# Substitutions in a minibinder against THEM4

The target was the acyl-coenzyme A thioesterase THEM4 from the Terrabacteria group.

Target sequence: MRDASRCFVCGRDNPIGLKLRFAPEGEGVRAEFTPGDLHVGYEGLVHGGILAALIDDALANIWFTKGMEAVTAKIEVRFRKEVRPGQRLIVTAMPTGSKGGMATARAEVARADGVVVAEGTGLLAVKNDQSGG

Starting binder sequence: GERVKELVAFLRAFFRKHGIPEGDFDFADLLNNLSSDSFIKYREALDRFVQSNPSLSEEERDQVYDAFLELLERLIKEDNQ

Structure prediction before any mutation:
Amino acid sequence: MRDASRCFVCGRDNPIGLKLRFAPEGEGVRAEFTPGDLHVGYEGLVHGGILAALIDDALANIWFTKGMEAVTAKIEVRFRKEVRPGQRLIVTAMPTGSKGGMATARAEVARADGVVVAEGTGLLAVKNDQSGG
Amino acid sequence: GERVKELVAFLRAFFRKHGIPEGDFDFADLLNNLSSDSFIKYREALDRFVQSNPSLSEEERDQVYDAFLELLERLIKEDNQ
Repeated sequence: MRDASRCFVCGRDNPIGLKLRFAPEGEGVRAEFTPGDLHVGYEGLVHGGILAALIDDALANIWFTKGMEAVTAKIEVRFRKEVRPGQRLIVTAMPTGSKGGMATARAEVARADGVVVAEGTGLLAVKNDQSGG
Repeated sequence: GERVKELVAFLRAFFRKHGIPEGDFDFADLLNNLSSDSFIKYREALDRFVQSNPSLSEEERDQVYDAFLELLERLIKEDNQ
């Protein structure tokens, strides 16, 4: 299993990390995140790249929380609504298909009031790797 | 399905036009034995093809990678229907 302790999104040991903790939910995963002032782009809005990173990491965590490695081959992201610091976000992802070790999945980021602010899909290569590094 | 056949035909024609032998890209193996290892193998084969063909336009490079990735997505979708 590759070491993810310094992952920008969910790594516990990354000093500037976002510190999301993904937990299993059904066949997928869920985490919460409240962006701060250091995550903004322009006009005090949360940078779209932060939202894209949440989506990318959520897709991989579908397998990472099961002890598998997943490498992203492709993601597509749609930005729906603006986000400001202090707005609590719910990040979810679930698998949508698989064949061999290749998988597709979808993720979304929503505000606590249920409004979806970003959504994405991914194609991932999944390896059931039991040997550490 | 029909889109998978179209994507395979496009890739075969693309390789034939630019001189790469189909042997470096075994479509029967890809279609029948898709795995994370085969994905890495064939992505690396595409990387070598692109590096050895510097006259490819940016659009042509994008087209071949996009067709490969869409083929994988379609294979997954059809297998899960």

All structures and binding outcomes here came from computation rather than experimental measurement.

## Ser36Val + Leu69Tyr

Binder Ser36, in helix 3, touched target Ala125 and hydrogen-bonded to the target's Val126 backbone, while binder Leu69, in helix 4, rested on target Lys74 and Leu123. Replacing both was computed to be favorable, and this variant became the working design. Val36 lay against target Gly101, Met102 and Ala125 and formed a backbone hydrogen bond with Gly100; Tyr69 kept leucine's partners. Better nonpolar packing may have outweighed contacts lost at binder Phe39 and Glu73, though neither substitution could be credited alone.

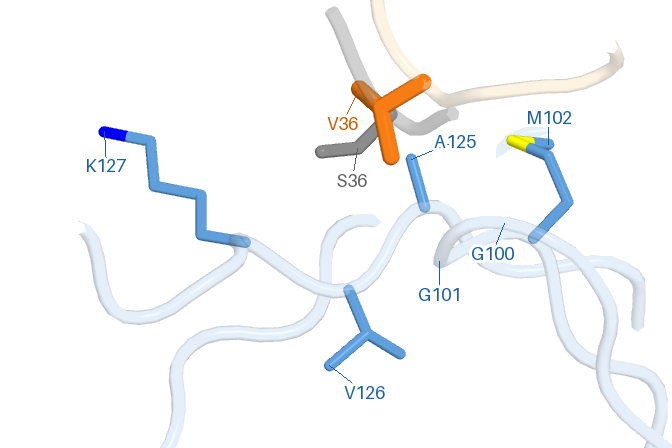
Ser36Val near target Gly100, Met102 and Ala125, with the old side chain gray, the new one orange and target residues blue. The close-ups each come from a single predicted structure, whose polar contacts are dashed; some don't hold up in repeat predictions, and the text doesn't count them.

## Leu34Phe

Leu34, in a binder loop, contacted target Lys99 and Met102. Phenylalanine was computed to be neutral and was not adopted. The ring reached the same residues, apparently adding nothing useful.

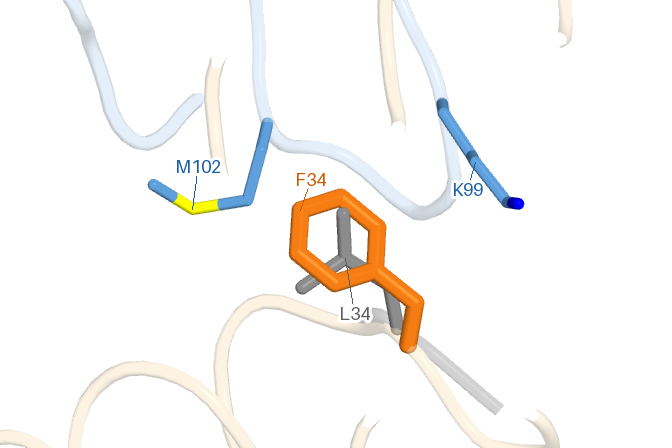
Leu34Phe beside target Lys99 and Met102.

## Val36Asn

Binder Val36 covered target Gly101, Met102 and Ala125. Asparagine was expected to reduce affinity, so valine stayed. Asn36 kept the Gly100 bond and added one to the target's Val126 backbone, but lost the packing, suggesting that nonpolar contact mattered more here.

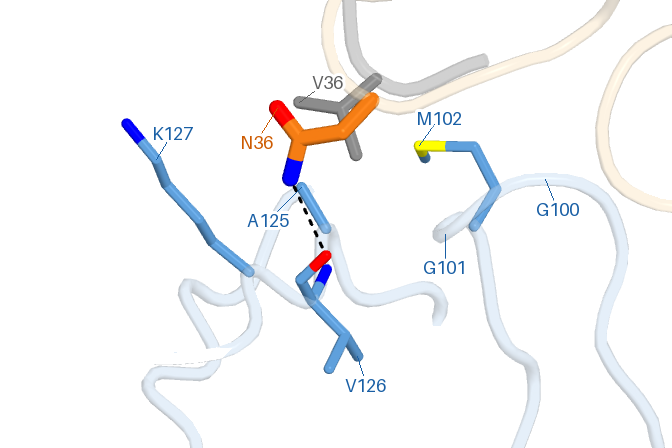
Val36Asn among target Gly100, Met102, Ala125 and Val126.

## Phe39Leu

Phe39, in binder helix 3, sat against target Ala73 and Met102. Leucine was computed to be strongly unfavorable and was dropped. No reliable binding arrangement emerged, perhaps because the smaller side chain could not replace the ring's broad surface.

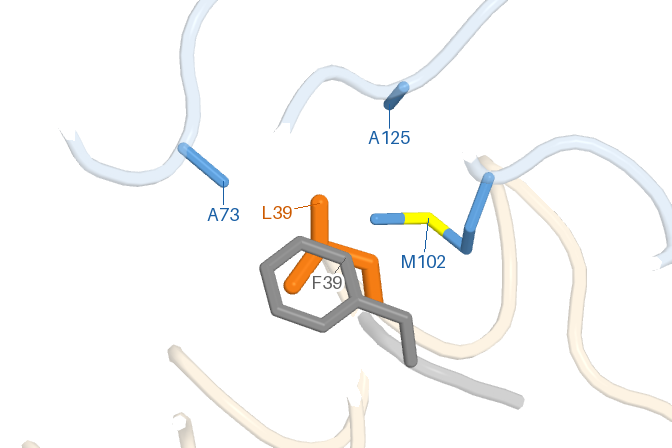
Phe39Leu near target Ala73, Met102 and Ala125.

## Glu73Leu + Asp79Gly

In binder helix 4, Glu73 formed a salt bridge with target Lys74, and Asp79 leaned on target Lys99. The pair was expected to reduce affinity and was set aside. Leu73 touched target Leu123 instead, Gly79 made no lasting contact, and binder Ile76 lost target Ala103. The missing salt bridge or glycine's tendency to loosen helices could have been responsible.

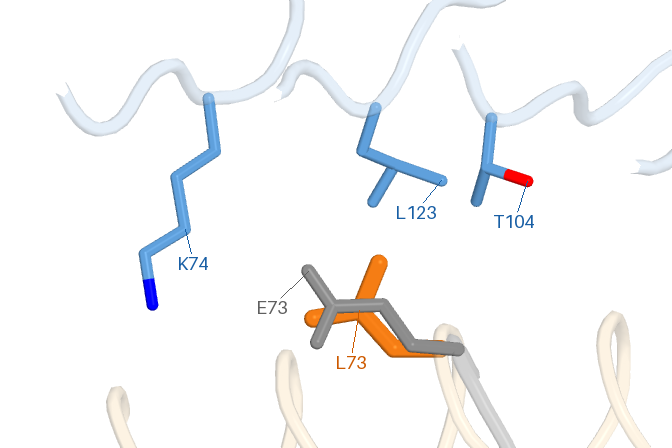
Glu73Leu near target Lys74, Thr104 and Leu123.

## Ile76Val

Binder Ile76, in helix 4, nestled against target Gly97, Ser98, Met102, Ala103 and Thr104. Shortening it was computed to be unfavorable, and isoleucine remained. Valine kept those partners and new contacts appeared elsewhere, so the contacts did not explain the result. With one carbon fewer, it may have filled the site less snugly.

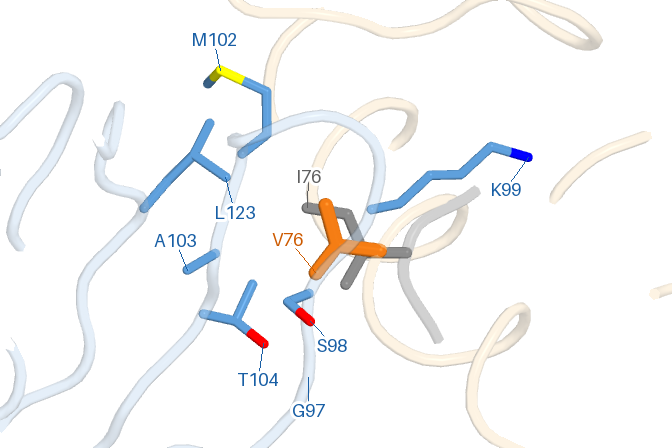
Ile76Val against target Gly97, Ser98, Met102, Ala103 and Thr104.

## Tyr69Phe

Binder Tyr69 lay on target Lys74 and Leu123. Removing its hydroxyl was expected to leave affinity about the same, and tyrosine was retained. Phe69 made the same contacts, implying that the hydroxyl contributed little.

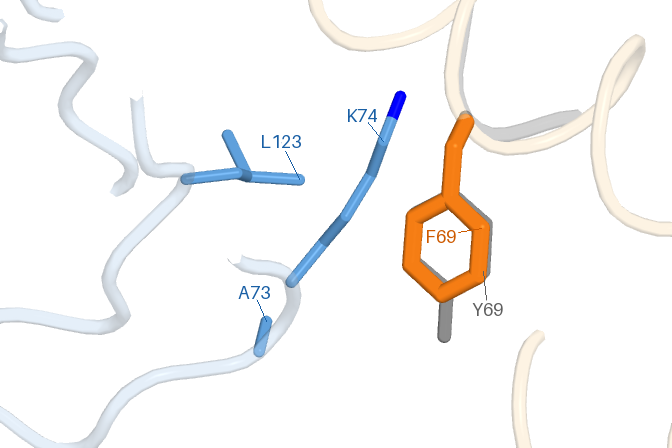
Tyr69Phe beside target Ala73, Lys74 and Leu123.

## Leu75Ile

Leu75, in binder helix 4, only grazed target Lys99. Isoleucine was expected to enhance affinity and entered the working design. Ile75 settled against Lys99, which also gained a hydrogen bond with the backbone of binder Leu31. The different branching may have better suited the lysine's hydrocarbon stem.

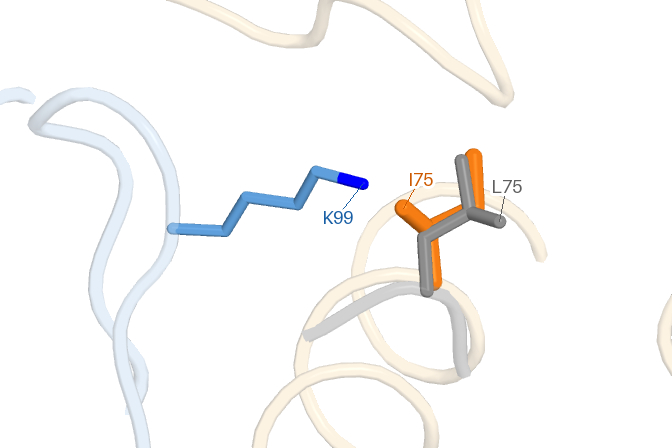
Leu75Ile next to target Lys99.

## Glu44Ser

Binder Glu44, in helix 3, had no persistent target partner. Serine was computed to be neutral and was not kept. It too stayed off the interface, which probably explained the indifference.

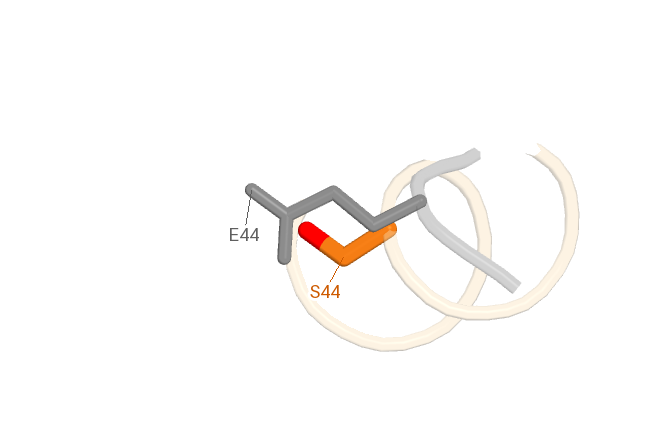
Glu44Ser, with no target residue close enough to draw.

## Leu34Ala + Asp79Ala

Binder Leu34 touched target Lys99 and Met102, while binder Asp79 both contacted Lys99 and formed a salt bridge with it. The double substitution was expected to reduce affinity sharply and was discarded. Both alanines still reached Lys99, but position 34 lost Met102, the salt bridge vanished and binder Ile75 lost its contact. This variant alone could not separate the two effects.

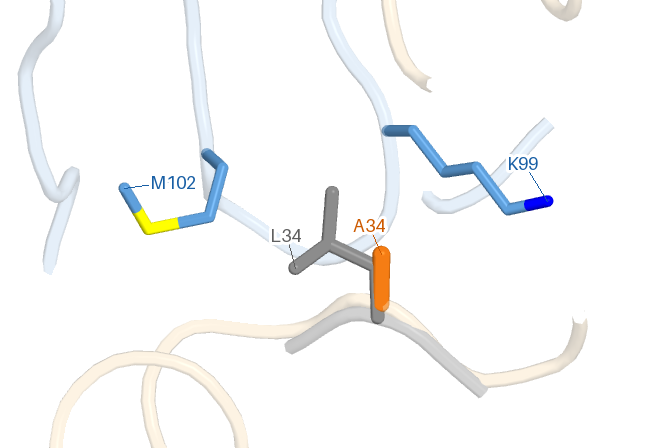
Leu34Ala beside target Lys99 and Met102.

## Ser35Gly + Ile75Pro

Ser35, in the binder loop, brushed target Gly100 and Met102; binder Ile75 rested on target Lys99. This combination was computed to be unfavorable and was not pursued. Pro75 kept Lys99, but the loop's contacts shifted: binder Leu34 gained a backbone bond with target Gly101, while Leu31 and Val36 lost theirs to target Lys99 and Gly100. A more flexible loop or a proline-distorted helix might have been the cause.

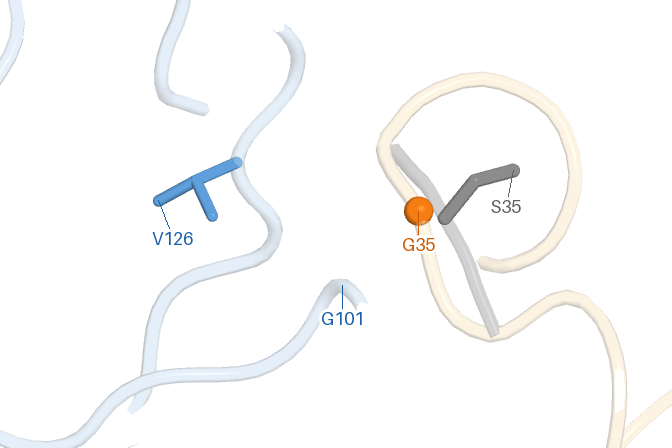
Ser35Gly near target Gly101 and Val126, with the old binder laid onto the new pose.

## Tyr65Phe

Tyr65, in binder helix 4, made no sustained target contact. No appreciable change in affinity was expected from phenylalanine, so the working design stood. Phe65 also lacked a partner, consistent with a hydroxyl uninvolved in binding.

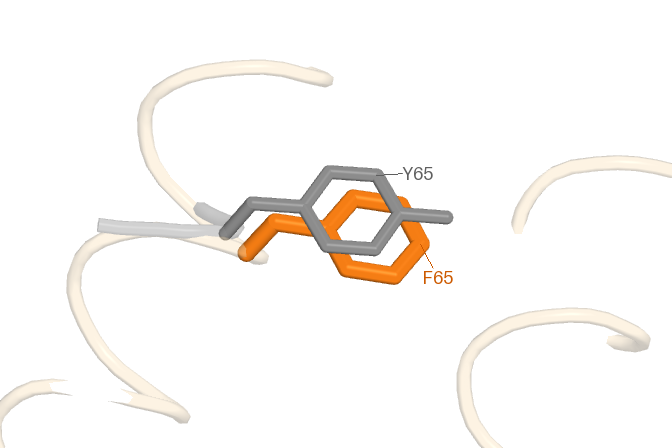
Tyr65Phe, with no target residue within drawing range.

## Leu30Phe

Binder Leu30, in helix 2, had no regular contact with the target. Phenylalanine was computed to be unfavorable, and leucine stayed. Phe30 gained no partner, leaving the result unexplained by contacts; the ring may have disturbed the binder's own packing.

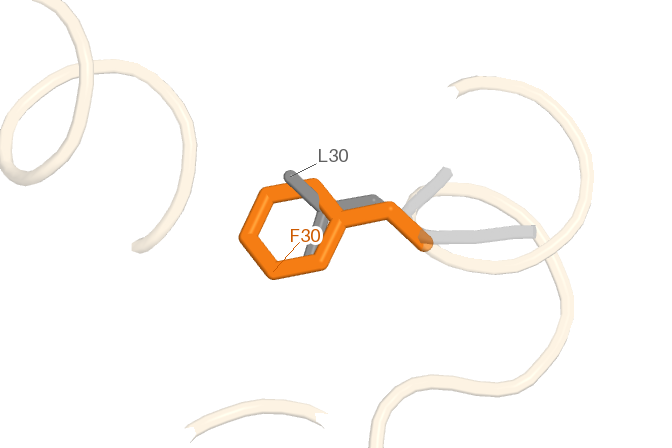
Leu30Phe, with no target residue near enough to show.

## Tyr69Trp + Ile76Gln

Binder Tyr69 covered target Lys74 and Leu123, and binder Ile76 spanned target Gly97, Ser98 and Met102 through Thr104. A large reduction in affinity was expected, and neither substitution was kept. The complex could not be modelled with confidence. Tryptophan may have been too bulky, or glutamine too polar for isoleucine's site.

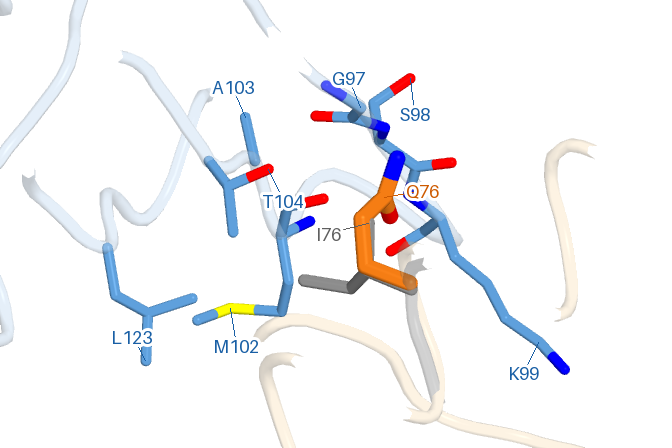
Ile76Gln near target Gly97, Met102 and Thr104, with the variant laid onto the earlier design's pose.

## Asp79Ala

Binder Asp79 lay against target Lys99 and paired with its charge. On its own, alanine was computed to be favorable and joined the working design. It kept the packing without the salt bridge, possibly helped by its greater preference for helices. The earlier Leu34Ala + Asp79Ala result therefore pointed to the loss of Leu34.

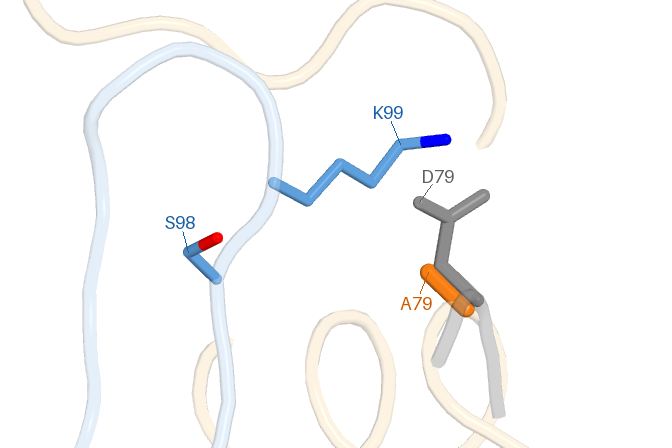
Asp79Ala beside target Ser98 and Lys99.

## Leu34Pro + Val36Ile

Binder Leu34 and Val36 shared target Met102, with Leu34 also on Lys99 and Val36 bonded to Gly100. Together the substitutions were computed to be highly unfavorable, and both were left behind. No dependable pose was found. Proline may have bent the loop, or isoleucine may have crowded the target backbone.

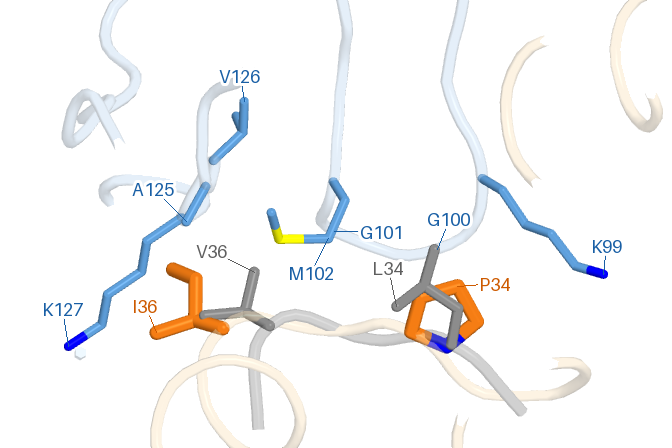
Leu34Pro + Val36Ile near target Lys99, Gly100, Met102 and Ala125.

## Glu58Leu + Leu72Val

In binder helix 4, Glu58 had no stable target contact and Leu72 touched target Leu123. The pair was expected to enhance affinity and became part of the working design. Leu58 remained off the interface, Val72 kept Leu123, and binder Phe39 now reached Leu123 too. The shorter valine may have made room for the ring, although neither substitution was tested separately.

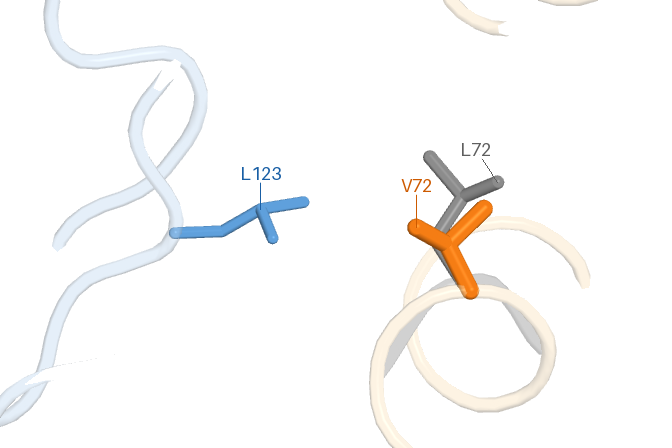
Leu72Val against target Leu123.

## Ser35Glu + Phe39Met

Binder Ser35 skimmed target Gly100 and Met102, while binder Phe39 contacted target Ala73, Met102 and Leu123. This variant was computed to be unfavorable and was not carried forward. Glu35 met Gly100, but Met39 held only Met102, and binder Leu31 lost its bond to target Lys99. Losing the ring was a plausible cause, echoing Phe39Leu, though glutamate could have contributed.

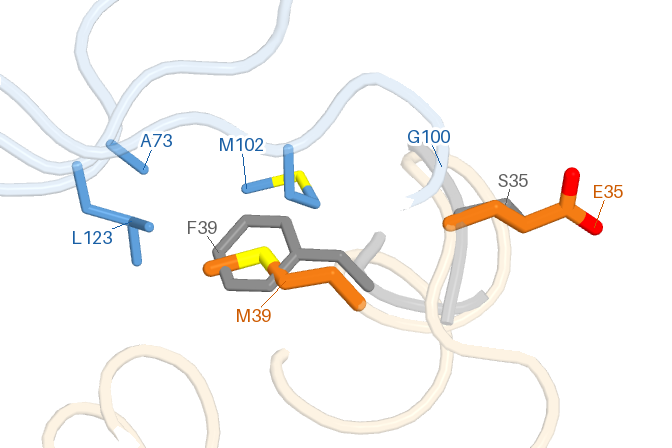
Ser35Glu + Phe39Met near target Ala73, Gly100, Met102 and Leu123.

## What the predictions favored

The best design carried Ser36Val + Glu58Leu + Leu69Tyr + Leu72Val + Leu75Ile + Asp79Ala. It was computed to be far more favorable than the start, with a confidently modelled interface.

Final binder sequence: GERVKELVAFLRAFFRKHGIPEGDFDFADLLNNLSVDSFIKYREALDRFVQSNPSLSLEERDQVYDAFYELVERIIKEANQ

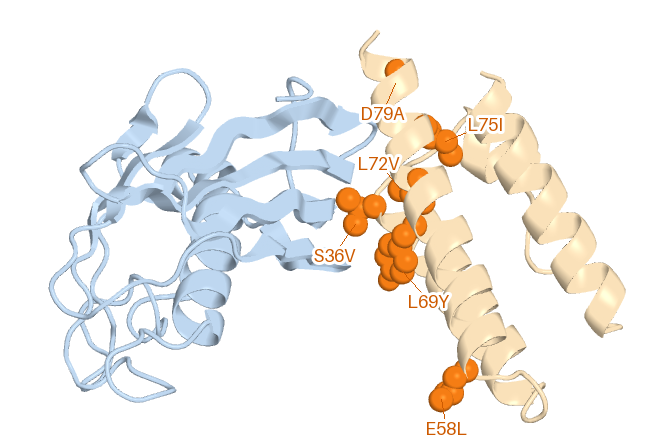
The final complex, with the target pale blue, the binder pale orange and side chains that differ from the start as orange spheres.

The predictions favored nonpolar coverage of the target's strands, especially Met102 and Leu123. On the binder, this meant leucine or phenylalanine at 34, valine at 36, phenylalanine at 39 and isoleucine at 76. Tyrosine and phenylalanine served equally at 69, and valine suited 72 when paired with Leu58. Near target Lys99, isoleucine was preferred to leucine at 75 and alanine to aspartate at 79.

Polar contacts completed the modelled interface: binder Glu73 paired with target Lys74, while binder Leu31, Val36 and Asn80 hydrogen-bonded to target Lys99, Gly100 and Ser98, respectively. The predictions argued against shrinking binder positions 34, 39 or 76, placing asparagine at 36 or enlarging Leu30. Every variant introducing glycine or proline was also computed to be unfavorable, though each carried a second substitution.